Scientist: A phenylalanine on one of the target's helices sits beside a second phenylalanine, in a site that extends onto neighbouring strands. The target is the KH type-2 domain of the GTPase Era from Syntrophus aciditrophicus: THKEIPYSSAVVVDAFKEDEARNLIRISATINVEKESQKGIIIGKKGTMLKEIGTRARVDMEKFFATRIFLELFVRVRK

The starting minibinder has 74 residues: SEFLKALLQFLIDNGAFEGGNLRVIREIKRLIKEYRKEQKKAGKTKEEIKAPLREFYKAVQAQFLIGVIRRVLN

Modelled complex:
Amino acid sequence: THKEIPYSSAVVVDAFKEDEARNLIRISATINVEKESQKGIIIGKKGTMLKEIGTRARVDMEKFFATRIFLELFVRVRK
Amino acid sequence: SEFLKALLQFLIDNGAFEGGNLRVIREIKRLIKEYRKEQKKAGKTKEEIKAPLREFYKAVQAQFLIGVIRRVLN
């Protein structure tokens, strides 16, 4: 089942730091959801879904921008 | 730099980044190349061209990340 995203997920980039010496960009981003149940869904069992989201995003970023990416994702409930 | 700010806002307003679309990023890279060329013809120094482009590219990268995350969530 494709899950409709009824929660108003707002993705905010919290930090974006370039480290030229290492050809690396360090990025932190937060996924804001409306309810605790939505947070649980995004994180997934043992954090596996959030890890997969981060990995897919990092791989795409590295491919498209030819740079190494260190990406931290957080999920926060915000009403 | 006014052109770049307007271009960024136009892209955001029109949802260009919503899908993390590779085609959009490819087109943006082409536009950056053309922008550099025109700025050099206009007499701008390398430094005058580099800083606005770096800030623009950084914003594009952030917007792309947001779009990719939203795509994966769907």

Colleague: Every structure and binding outcome here is a computed prediction, with nothing measured experimentally. All mutations are in the binder, each made on the running best.

Scientist: After I69→Y, does the binder hold the target more or less avidly?

Colleague: Less avidly, the prediction says. On the binder's third helix, I69 rests against the target's strand residues V11 and I31. The tyrosine variant has no reliable pose, so I can only infer that its ring is too bulky there. I69 stays.

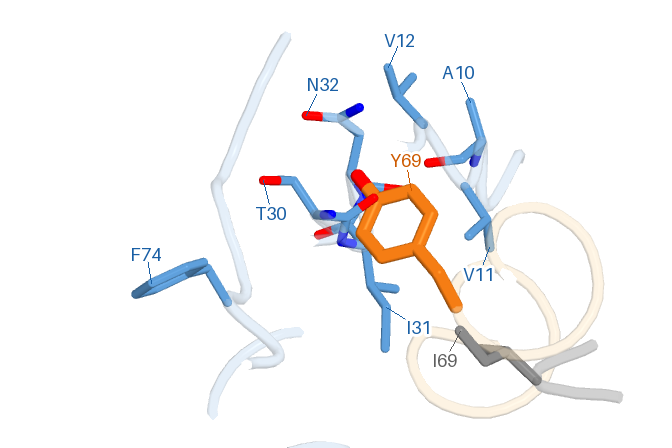
I69→Y near target V11 and I31, with the old side chain gray, the new one orange and target residues blue. These views use one predicted model apiece and draw its polar contacts as dashes; the text counts only contacts that most of the models share.

Scientist: Does the L65→Q variant bind more tightly or more loosely?

Colleague: Far more loosely, as modelled. One turn earlier on that helix, L65 nestles among target I27, M61 and L71. Glutamine leaves the pose uncertain, but burying a polar amide among those greasy side chains is probably costly. The starting design remains the running best.

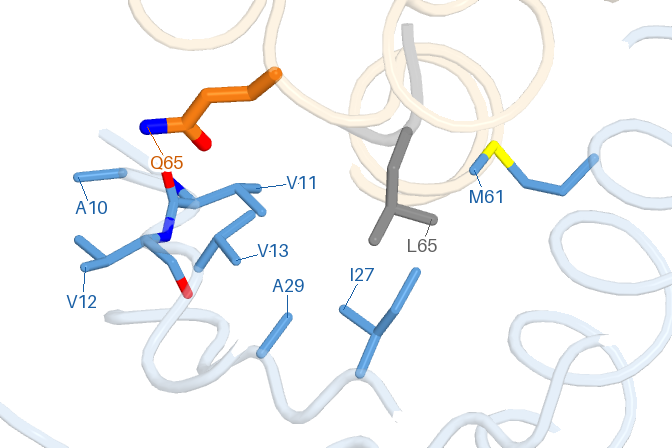
L65→Q near target V11, I27 and M61.

Scientist: Does L11→M improve affinity?

Colleague: Yes, predicted affinity improves, and M11 is carried forward. Leucine, on the first helix, has no consistent target contact, whereas the longer, flexible methionine reaches target F64. The pose shifts too. Binder I28 and K29 settle against that ring, and K29 gains a hydrogen bond to the backbone of target K63. Binder L22 and I25 leave target F64 and F65 respectively, and binder R54 loses its salt bridge to target E18. The gain may come from this whole rearrangement.

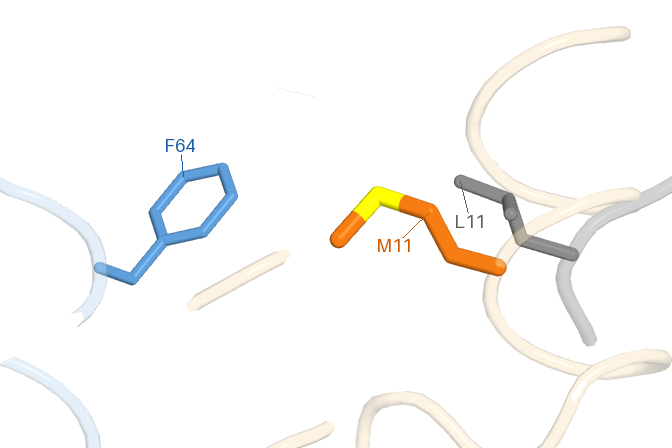
L11→M beside target F64.

Scientist: True or false: V68→R changes binding very little.

Colleague: False; computed binding deteriorates, so V68 stays. This third-helix valine lies against target I53, R56 and A57. Arginine instead forms a salt bridge with target D60, and the pose shifts, taking binder M11 and I28 off target F64. The new charge pair apparently cannot repay the lost packing.

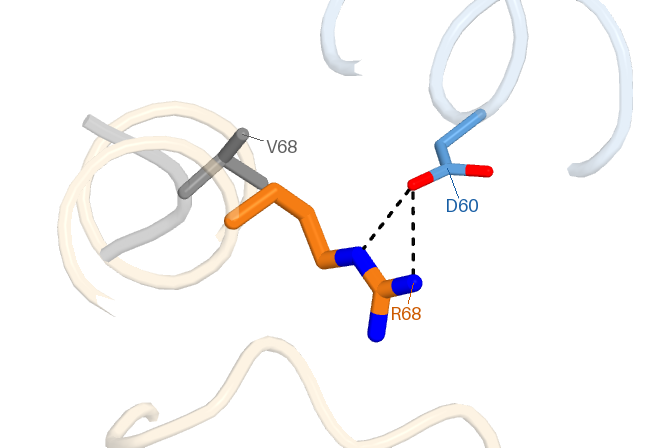
V68→R beside target D60.

Scientist: Does Y57→Q lose or gain affinity?

Colleague: It loses a great deal of predicted affinity and is dropped. From the third helix, Y57 touches target F16, F64 and F65, while glutamine holds none of them steadily. The binder moves, and its M11 and I28 again leave target F64. A broad aromatic ring seems well suited to this cluster of phenylalanines.

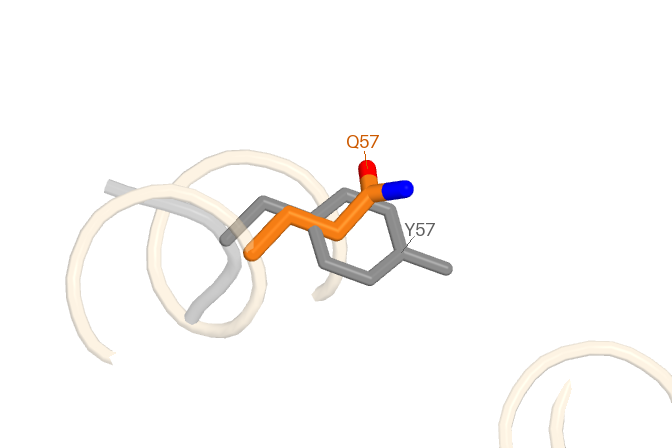
Y57→Q, with no target residue close enough to be drawn.

Scientist: After K50→F + Y57→R + A62→V + R70→I, is binding more or less avid?

Colleague: Less avid, by prediction, so none of these third-helix mutations is kept. F50 gives up lysine's salt bridge to target E20, and R57 only grazes target F65. V62 trades target V11 for V13 and F16, while I70 gains contact with target Y7. The pose shifts, with binder M11 and I28 losing target F64. Removing Y57 is a plausible cause, given the previous round, but this combination cannot isolate it.

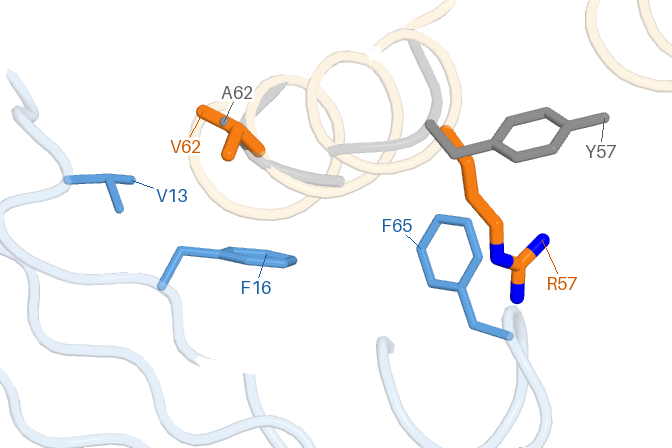
Y57→R + A62→V with target V13, F16 and F65.

Scientist: Does Q61→V improve affinity?

Colleague: Yes, modelled affinity improves greatly, and V61 joins the running best. Q61, on the third helix, sits among target F16, I27, M61 and F65. Valine keeps those neighbours and adds target V13. The likely benefit is that a compact hydrocarbon replaces an amide that must shed water to enter this hydrophobic pocket.

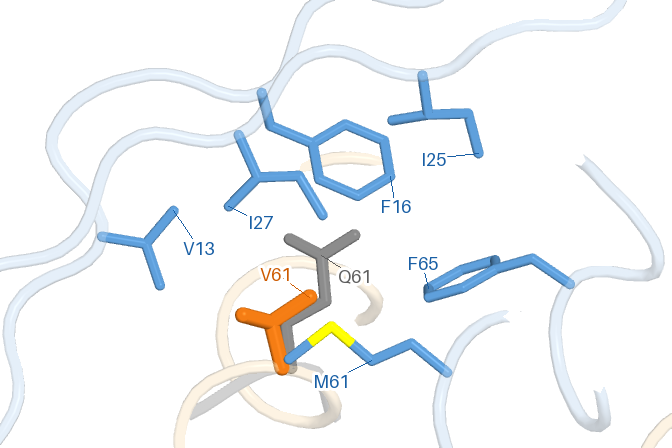
Q61→V among target V13, F16, I27, M61 and F65.

Scientist: True or false: R54→F + K58→A + A59→V + R71→K makes little difference.

Colleague: False; predicted binding worsens, and the set is dropped. Along the third helix, F54 lies against target F16 and E18, where arginine only brushes F16. A58 keeps target V13 but loses F16, and position 59 has no lasting contact either way. K71 loses arginine's salt bridge to target D60, along with its closeness to the like charge of target R56. The losses may outweigh the gains, though no single mutation can be blamed.

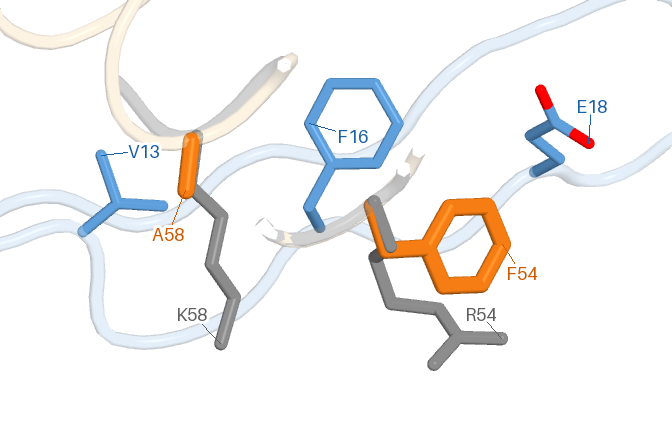
R54→F + K58→A with target V13, F16 and E18.

Scientist: Does I66→E lose or gain affinity?

Colleague: Neither, as computed, so I66 stays. Both side chains touch target V11 from the third helix. Glutamate adds hydrogen bonds to target S9 and the backbone of A10 and V11, while binder L65 loses target M61. The new bonds may merely offset that loss and the cost of dehydrating a carboxylate.

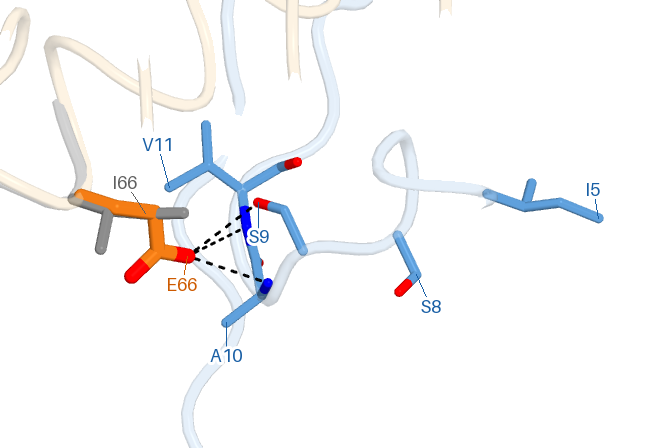
I66→E near target S9, A10 and V11.

Scientist: After I12→K, does it bind more or less avidly?

Colleague: Apparently neither; predicted binding looks unchanged, and the mutation is set aside. Neither residue at this first-helix position engages the target consistently, which may be why the added charge matters little.

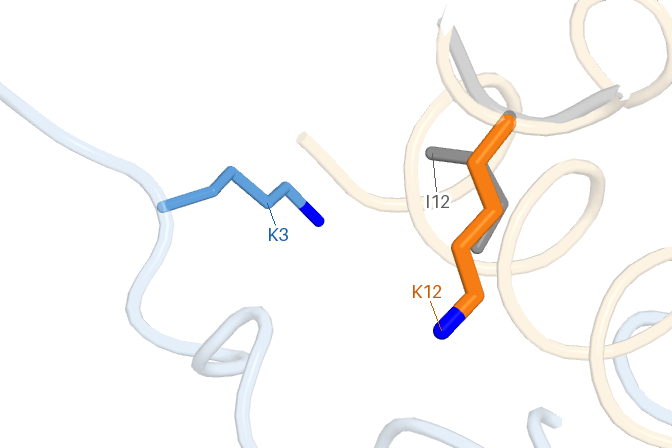
I12→K with target K3.

Scientist: Is the L73→Q variant tighter or looser than the running best?

Colleague: Neither; it is expected to bind about as well. At the end of the third helix, binder L73 contacts target I41 and M49, whereas glutamine just skims target I42. Packing at this tip seems to matter less than at binder position 65. Leucine is retained.

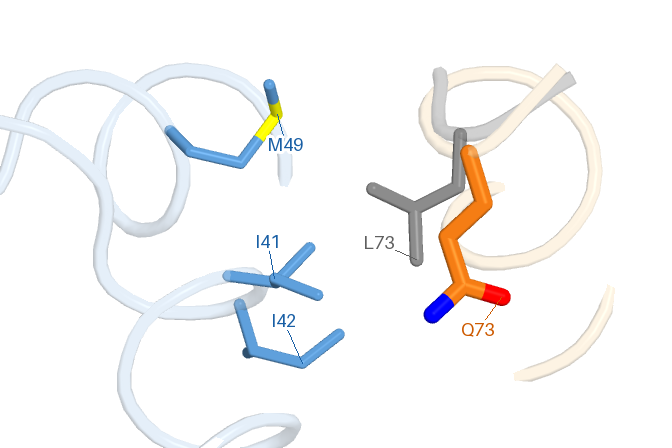
L73→Q near target I41, I42 and M49.

Scientist: Does A62→S improve affinity?

Colleague: No, computed affinity is steady, so A62 stays on the third helix. Serine preserves alanine's contact with target V11 and adds a hydrogen bond to its backbone, while binder L65 loses target M61. Exchanging a bond to water for one to the target may bring little net benefit.

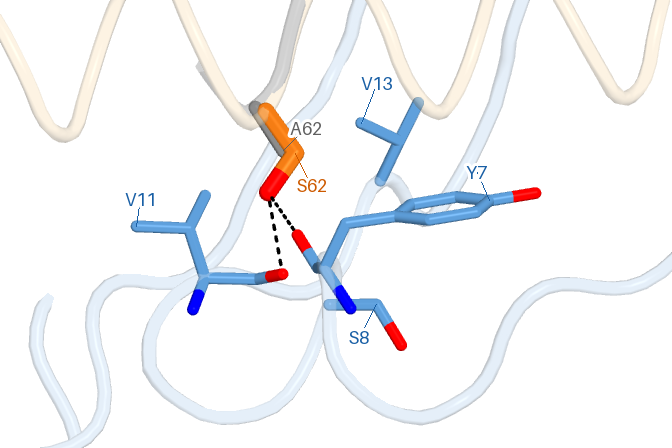
A62→S near target V11 and V13.

Scientist: True or false: I28→A + K29→N + I66→K + V68→A changes binding very little.

Colleague: False; predicted binding improves, and all four are carried forward. On the second helix, A28 retains only a trace of isoleucine's contact with target F64. N29 keeps lysine's packing and backbone hydrogen bond with that residue, but loses the bond to target K63. On the third helix, K66 still touches target V11, and A68 still meets target I53, R56 and A57.

Elsewhere, binder I32 reaches target F64, and binder L73 gains target I5 and a backbone-to-backbone hydrogen bond with target H2. Binder V72 loses target R56. Smaller side chains may let the helices seat better, but the credit belongs to the set.

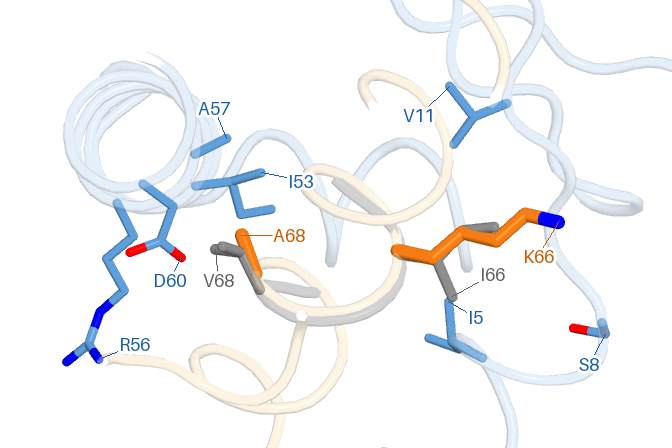
I66→K + V68→A with target V11, I53, R56 and A57.

Scientist: Does G20→A lose or gain affinity?

Colleague: Neither gain nor loss is predicted, so G20 stays. This loop glycine grazes target D60, and alanine adds only a faint touch on target K63. Binder L73 loses its hydrogen bond to target H2, suggesting that bond is dispensable.

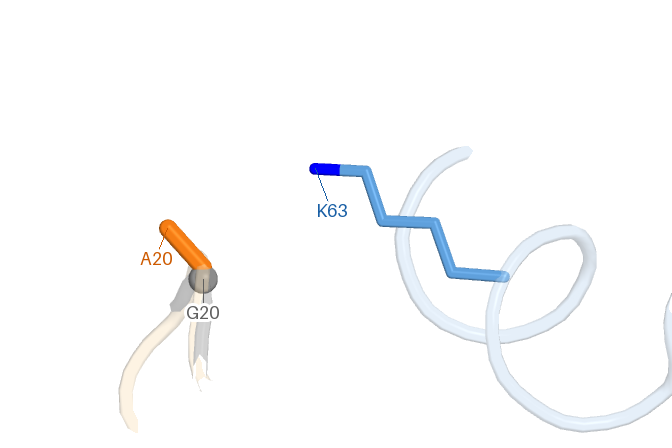
G20→A beside target K63.

Scientist: After A59→D, is binding more or less avid?

Colleague: Modelled binding looks unchanged, and A59 is retained. Neither side chain at this third-helix position has a steady target partner, so aspartate probably stays in water. The bond between binder L73 and target H2 again disappears without evident cost.

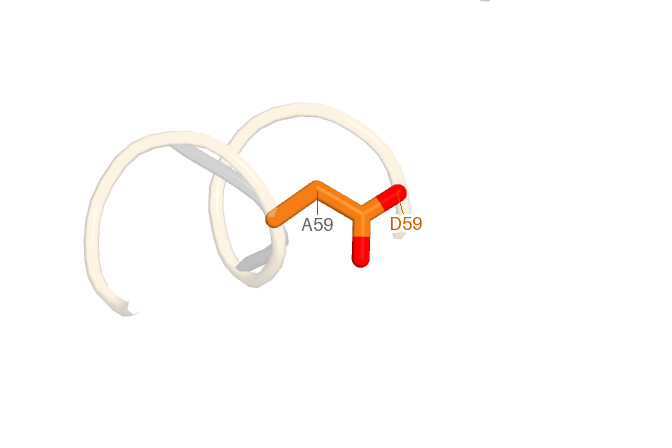
A59→D, with no target residue near enough to be drawn.

Scientist: Does the N29→I variant bind more tightly or more loosely?

Colleague: Neither; it is predicted to bind about as well, so N29 stays. From the second helix, isoleucine still leans on target F64, but its side chain cannot make asparagine's hydrogen bond to the backbone. Either that bond contributes little or hydrophobic contact compensates.

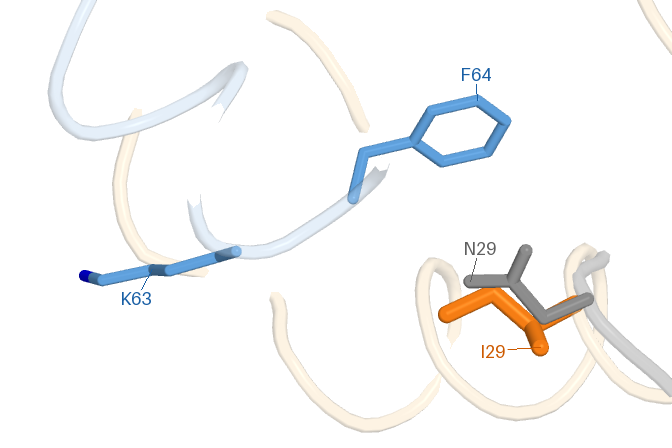
N29→I beside target K63 and F64.

Scientist: Which design is best overall?

Colleague: The one carrying L11→M + I28→A + K29→N + Q61→V + I66→K + V68→A. It is predicted to bind far better than the start, with a confidently modelled interface: SEFLKALLQFMIDNGAFEGGNLRVIREANRLIKEYRKEQKKAGKTKEEIKAPLREFYKAVVAQFLKGAIRRVLN

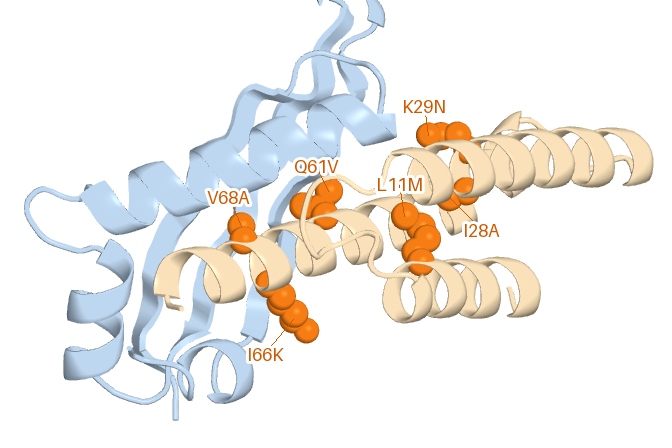
The final complex, with the target pale blue, the binder pale orange and side chains that differ from the start as orange spheres.

Scientist: What does this target want from a binder?

Colleague: The predictions favor a hydrophobic face on the binder's third helix. That means an aromatic Y57 against target F16, F64 and F65, a compact nonpolar V61 in the adjoining pocket, and aliphatic L65 and I69 farther along. They also favor surrounding target F64 with binder M11, supported by I25, N29 and I32. A small residue suits binder position 68, facing target I53, R56 and A57.

Binder positions 12, 59, 66 and 73 tolerate the polar or charged replacements tried, and 62 accepts serine, but extra hydrogen bonds alone bring no predicted gain. The predictions argue against glutamine at binder positions 57, 61 or 65, tyrosine at 69, and an arginine at 68 that trades packing for a salt bridge.